Biochemist: Which surface does this minibinder cover on its target, a nuclear transport factor 2 family protein from Cyanophyceae?

The target is: MVPKDMLEHTTVSIEGVDNATVIRYMDDMNANDFDALIELFAPDGAMHPPFQKPIVGKEAILQFLQEDCKNLKVVPESGVEEPAEEGFEQFRVKGKVYSPWLNAWVNVAWRFSLNLEGKISLVAIEVIASPKELLKFVS

The starting binder is: NEEEEEEEREVEELMEKVKRLAPKVRKGLSPKARDRLRRLMRFFRENRDEMTPEEQIALLVLMLRILQNQ

Modelled complex:
Amino acid sequence: MVPKDMLEHTTVSIEGVDNATVIRYMDDMNANDFDALIELFAPDGAMHPPFQKPIVGKEAILQFLQEDCKNLKVVPESGVEEPAEEGFEQFRVKGKVYSPWLNAWVNVAWRFSLNLEGKISLVAIEVIASPKELLKFVS
Amino acid sequence: NEEEEEEEREVEELMEKVKRLAPKVRKGLSPKARDRLRRLMRFFRENRDEMTPEEQIALLVLMLRILQNQ
Repeated sequence: MVPKDMLEHTTVSIEGVDNATVIRYMDDMNANDFDALIELFAPDGAMHPPFQKPIVGKEAILQFLQEDCKNLKVVPESGVEEPAEEGFEQFRVKGKVYSPWLNAWVNVAWRFSLNLEGKISLVAIEVIASPKELLKFVS
Repeated sequence: NEEEEEEEREVEELMEKVKRLAPKVRKGLSPKARDRLRRLMRFFRENRDEMTPEEQIALLVLMLRILQNQ
């Protein structure tokens, strides 16, 4: 069970990653402050949720957030900075997401690519669980 | 190898469960759940050949959670 106090008045803490944009992404997602969240993206930035095509552009991303991410909870736990193409920073963050659709917590990884202005060029989210762990959710 | 063969068998078993349950359950799902299921099934159909067995299992489990969580 994820401690409830991690979602209250605080900035998330991610072991190994102190990048302000990454931290604000998580905080804004948990607050469901999608207007603030979308300002973290570059104008042509993209979000790539699992098992979907990438969603490109702030308008499309905002619509997706409003329609599909209400009451989603994110608990990032740890991450690392990764090698990146010239002009970008890249981070990989692992943690958990509560999905209202599934009524369940799912282990995920985020990969953030930030441009030189510190805006999100791409955030990709993948489900990271073993087959044994996943099979516990079905009967 | 044995591990990969086991995962491929699991994929087939999960696919069979989805095929059996979807016609029975789909009309009872909320419009939002039904749309999400449709999108996941389309993604699986169109991308399966490029997915590992583990990825296929994850996607099929998500479909089954929707079908079983009414």

Structural biologist: A largely hydrophobic patch that includes target Phe51, Trp101, Leu102 and the stretch from Pro131 to Val138, bordered by acidic Glu67 and Asp68. All structures and binding changes here are computed predictions, not laboratory measurements.

Biochemist: Each candidate mutates the reference, our best binder so far. Would p.Met51Arg bind less well than the starting design?

Structural biologist: Yes, it is predicted to. Binder Met51 rests against target Phe51, and the arginine candidate cannot be placed reliably. A charge may suit that greasy contact poorly.

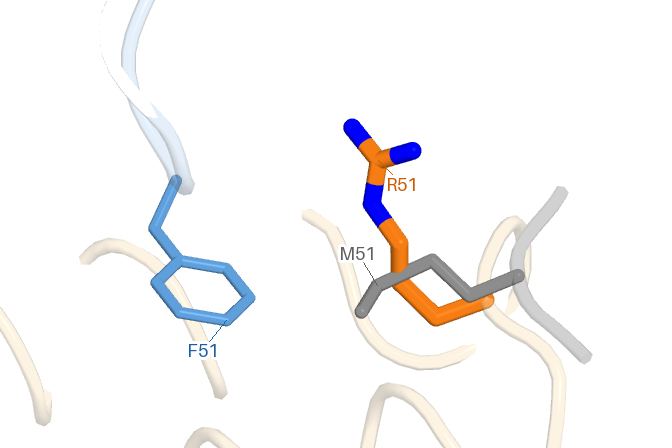
Binder p.Met51Arg beside target Phe51, with the old side chain gray, the new one orange and target residues blue. In every panel, a dashed line is a polar contact in that particular model; the text goes by what most predictions agree on, which may be fewer bonds.

Biochemist: How do p.Phe43Tyr, p.Arg65Leu and p.Asn69Gln together compare with the reference?

Structural biologist: They probably match it. Binder Tyr43 still meets target Phe51 and Gln52. Binder Leu65 loses target Val138 and the backbone hydrogen bonds to Leu102 and Asn103, while binder Gln69 gains one to target Trp101.

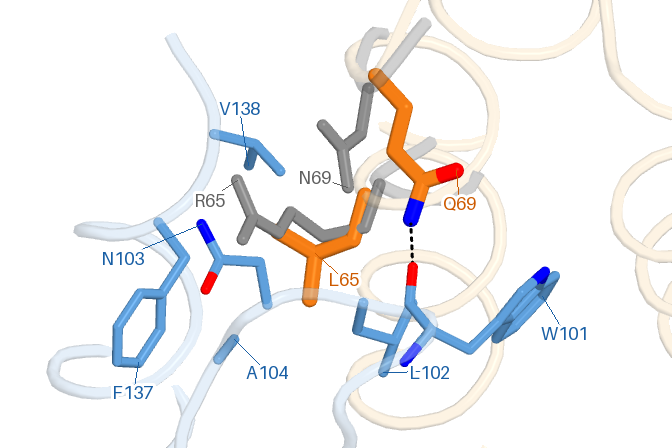
Mutations p.Arg65Leu and p.Asn69Gln with target Trp101, Leu102 and Phe137.

Biochemist: Keep or toss p.Arg65Met?

Structural biologist: Either; predicted binding is about the same, so the reference stays. Methionine lacks arginine's hydrogen bonds but still touches target Leu102 and Phe137, suggesting those bonds are dispensable.

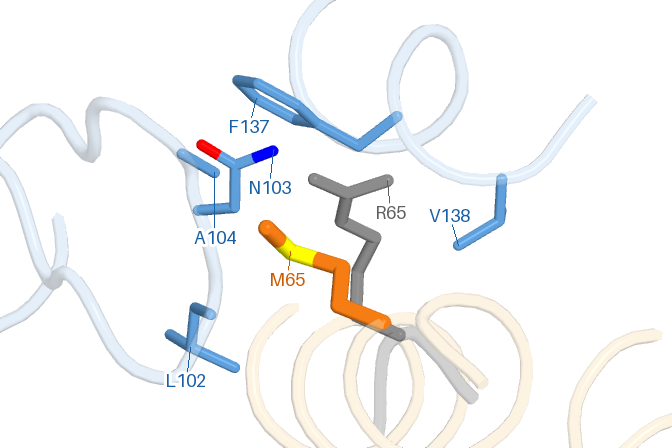
Mutation p.Arg65Met with target Leu102 and Phe137.

Biochemist: Would p.Met51Val bind less well?

Structural biologist: Yes, according to the prediction, which yields no dependable pose. Valine is hydrophobic but short, so reaching target Phe51 may take a side chain both long and uncharged.

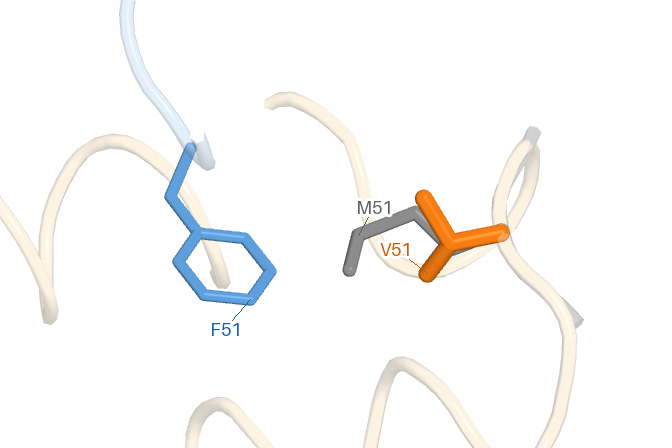
Mutation p.Met51Val beside target Phe51.

Biochemist: Evaluate p.Arg36Leu with p.Arg39Ser.

Structural biologist: This candidate probably underperforms the reference. Both binder arginines form salt bridges with target Asp68, and Arg36 also lies against target Trp101. Losing their charges is a plausible cause, though the new arrangement is uncertain.

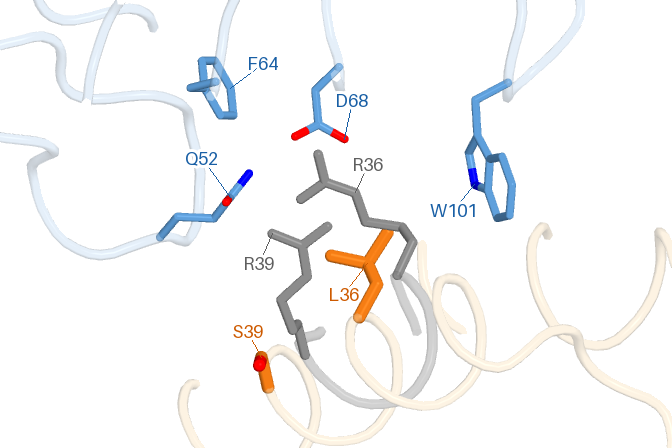
Mutations p.Arg36Leu and p.Arg39Ser with target Asp68 and Trp101.

Biochemist: Keep or toss p.Glu7Asp, p.Arg39Ile and p.Val61Lys?

Structural biologist: Toss; predicted binding worsens. Binder Glu7 only grazes target Pro131, but Arg39 pairs with target Asp68, and Val61 nestles against target Leu134 and Val138. A lost salt bridge or a buried lysine could hurt; without a reliable pose or separate mutations, I cannot say which.

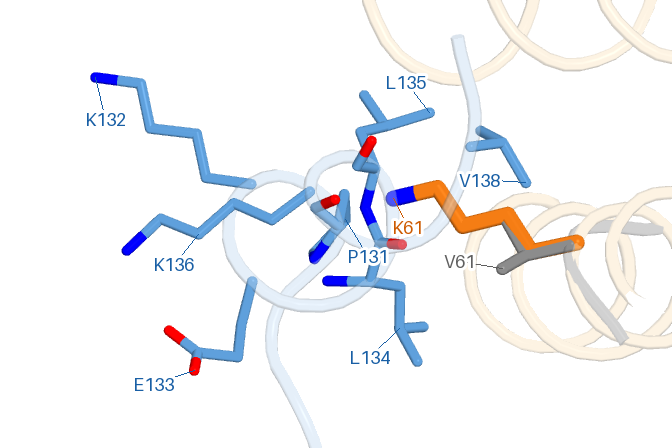
Mutation p.Val61Lys, laid onto the reference pose, near target Leu134 and Val138.

Biochemist: Would p.Arg65Leu alone bind less well?

Structural biologist: No, it is expected to bind about as well, and the reference stays. Leucine preserves the packing against target Leu102, Phe137 and Val138, which apparently suffices without hydrogen bonds.

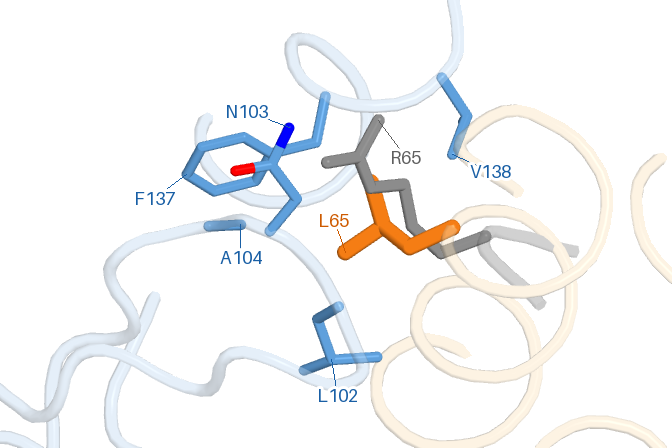
Mutation p.Arg65Leu with target Leu102, Phe137 and Val138.

Biochemist: How does p.Arg36Met with p.Leu59Tyr fare?

Structural biologist: It probably falls short of the reference, and its placement is unclear. Methionine cannot form the salt bridge to target Asp68, and tyrosine might crowd target Phe51, which binder Leu59 touches. Either could be responsible.

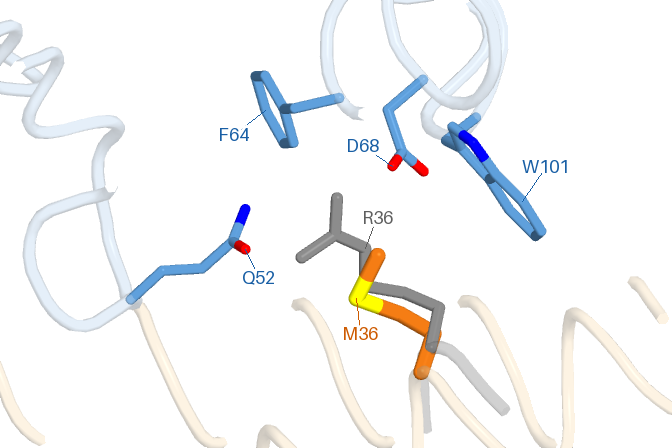
Mutation p.Arg36Met with target Asp68 and Trp101.

Biochemist: Keep or toss p.Glu10Asp?

Structural biologist: Either; modelled binding hardly changes, so binder Glu10 stays. The shorter aspartate nearly loses touch with target Leu135, suggesting that contact contributes little.

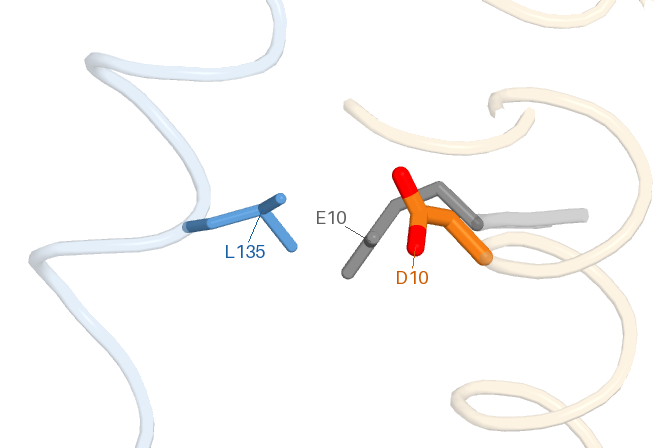
Mutation p.Glu10Asp beside target Leu135.

Biochemist: Would a candidate with p.Glu7Val, p.Ile57Trp and p.Asn69Gly bind less well?

Structural biologist: Yes, predicted binding is weaker. Binder Ile57 sits against target Pro131, whereas binder Glu7 and Asn69 only skim the surface. Tryptophan may be too bulky, but there is no trustworthy pose, and the three effects are entangled.

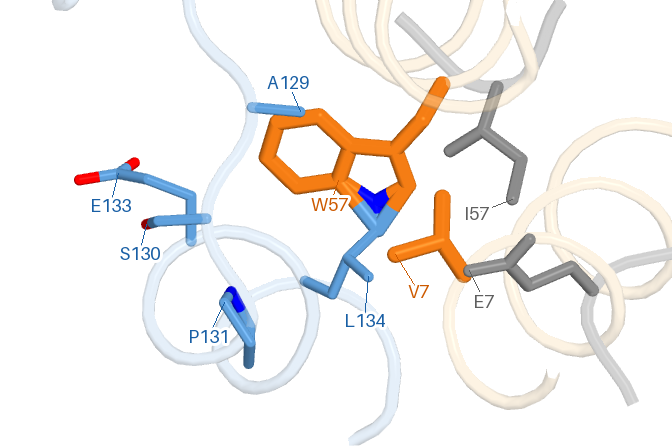
Mutations p.Ile57Trp and p.Glu7Val near target Pro131 and Leu134.

Biochemist: Evaluate p.Leu62Ile with p.Arg65Leu.

Structural biologist: It probably outperforms the reference by a wide margin, and replaces it. Binder Ile62 touches target Phe51 and Leu102, as leucine does, while binder Leu65 meets target Leu102 and Phe137. Since p.Arg65Leu alone is neutral, the gain points to p.Leu62Ile, by itself or in partnership. Isoleucine branches closer to the backbone and may fit more snugly, but its unchanged partners don't explain the gain.

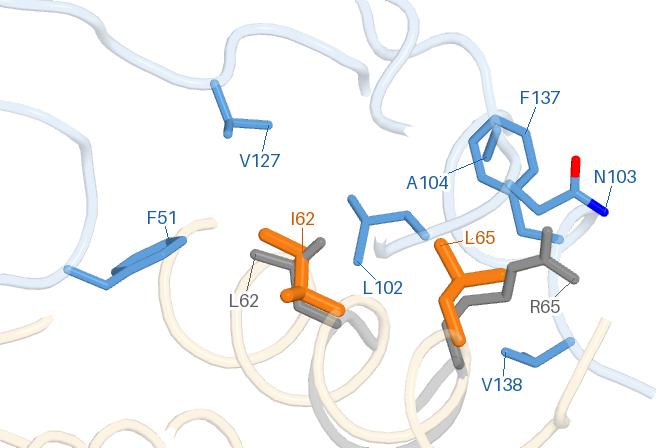
Mutations p.Leu62Ile and p.Arg65Leu with target Phe51, Leu102 and Phe137.

Biochemist: Keep or toss p.Lys32Gly, p.Asp35Arg and p.Gln70Ala?

Structural biologist: Keep; predicted binding improves, so all three carry forward. Glycine gives up most of binder Lys32's contact with target Trp101 in the reference, and binder position 70 has no stable contact either way. Binder Arg35 brushes target Glu67, and binder Arg39 regains its salt bridge to target Asp68. Swapping a negative charge for a positive one near those acids may help, though no candidate isolates it.

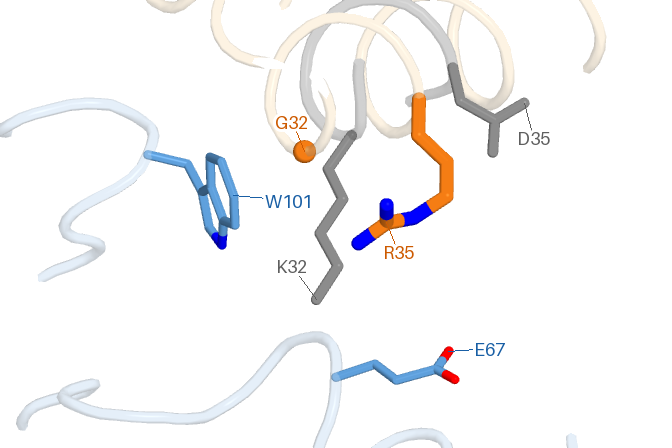
Mutations p.Lys32Gly and p.Asp35Arg with target Glu67 and Trp101.

Biochemist: Would p.Leu65Tyr bind less well?

Structural biologist: Yes, far less well in the prediction. Tyrosine still meets target Leu102 and Phe137, but contacts shift elsewhere. Binder Ala58 leaves target Phe51, Asn69 loses its hydrogen bond to target Pro100's backbone, and target Trp101 trades binder Ala33 for Ile66. The rigid ring may displace the binder where leucine, methionine and flexible arginine fit.

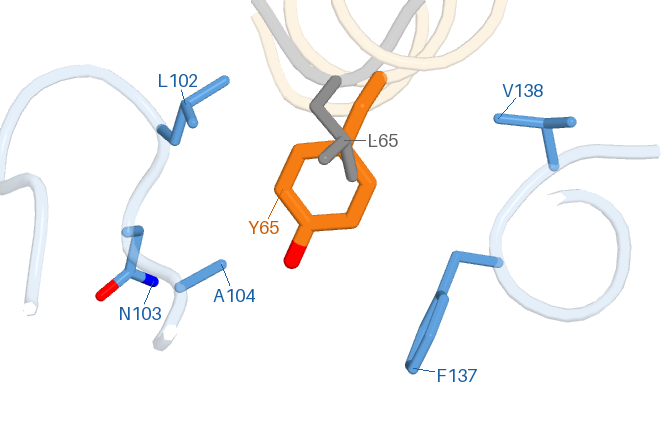
Mutation p.Leu65Tyr with target Leu102 and Phe137.

Biochemist: How does p.Leu40Tyr compare?

Structural biologist: It probably outperforms the reference, and is carried forward. Binder Leu40 scarcely reaches target Phe51, whereas tyrosine lies against both Phe51 and Trp101, plausibly filling a gap between aromatic rings. Binder Arg36 also gains a hydrogen bond to target Glu67's backbone. Binder Ile66 moves from target Leu102 to Trp101, and binder Asn69 switches its backbone partner from target Pro100 to Leu102.

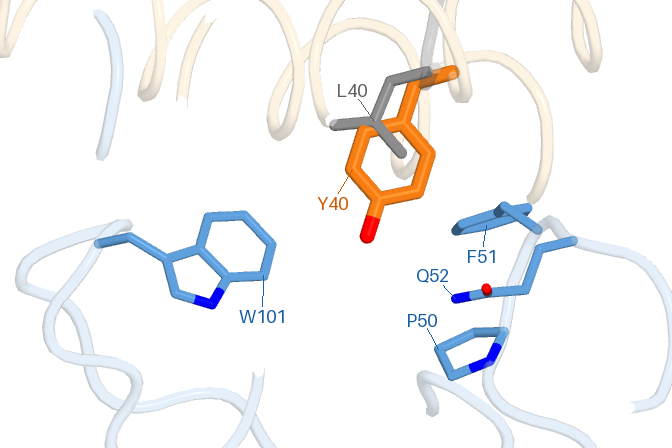
Mutation p.Leu40Tyr with target Phe51 and Trp101.

Biochemist: Keep or toss p.Arg36Trp, p.Glu55Ala and p.Ile66Gln?

Structural biologist: Toss; computed binding worsens sharply. Binder Trp36 hydrogen-bonds to target Asp68 but cannot form a salt bridge, and binder positions 36, 40 and 66 all lose their packing with target Trp101. Binder position 55 stays marginal to target Phe51. Lost charge pairing and an uncovered Trp101 may both matter, with no single mutation clearly to blame.

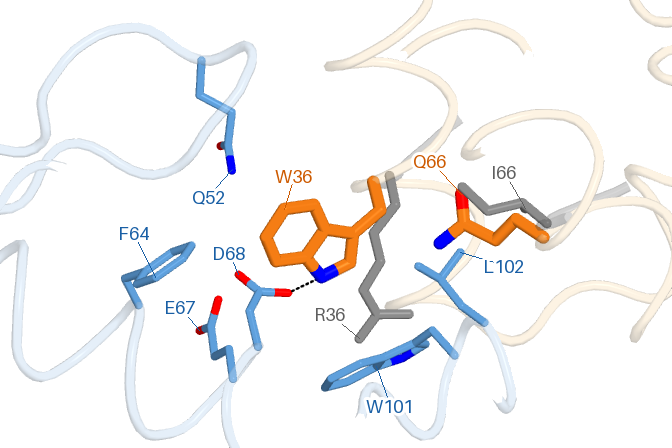
Mutations p.Arg36Trp and p.Ile66Gln with target Asp68, Trp101 and Leu102.

Biochemist: Would p.Lys17Met with p.Asn69Gln bind less well?

Structural biologist: Yes, that is the prediction. Binder Met17 adds only a glancing contact with target Val138, while Gln69 loses asparagine's hydrogen bond to target Leu102's backbone. Packing around target Leu135 and Phe137 also thins. Glutamine may be too long for that bond, but it appears in an earlier neutral candidate, so context or the methionine could matter.

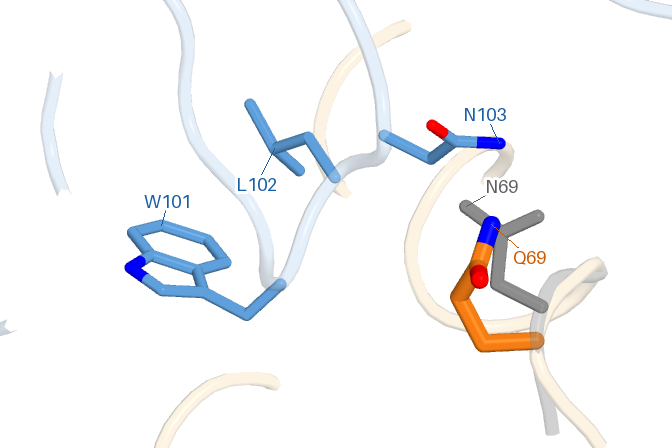
Mutation p.Asn69Gln with target Trp101, Leu102 and Asn103.

Biochemist: Which design is best overall?

Structural biologist: The one carrying p.Lys32Gly, p.Asp35Arg, p.Leu40Tyr, p.Leu62Ile, p.Arg65Leu and p.Gln70Ala. It is predicted to bind far better than the start, with a confidently modelled interface.

Its sequence is: NEEEEEEEREVEELMEKVKRLAPKVRKGLSPGARRRLRRYMRFFRENRDEMTPEEQIALLVIMLLILQNA

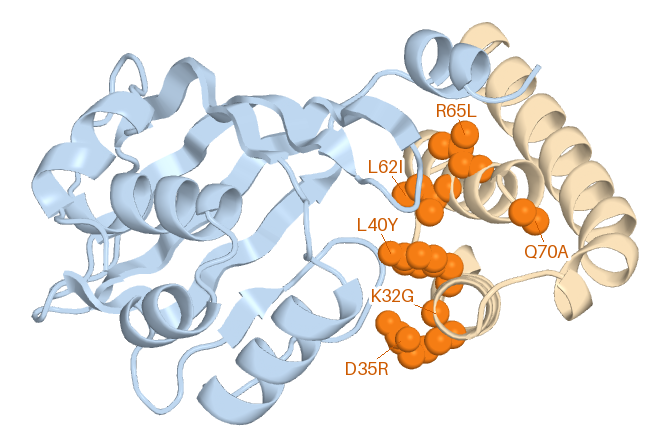
The whole final complex, target pale blue and binder pale orange, with side chains that differ from the start as orange spheres.

Biochemist: So what does this target want from a binder?

Structural biologist: The predictions favor closely fitted hydrophobic cover for target Phe51, Trp101 and Leu102: aromatic rings at binder 40 and 43, methionine at 51, and isoleucine at 62 and 66. Aliphatic binder Ile57, Val61 and Leu65 suit the target's stretch from Pro131 to Val138. Arginines at binder 35, 36 and 39 pair with target Asp68, and binder Asn69 bonds to the target backbone. The predictions argue against tyrosine at binder 65 and arginine or valine at 51. Less certainly, because those mutations come in groups, they disfavor removing the arginines at 36 and 39, or adding bulk at 57 or 59, charge at 61 or polarity at 66.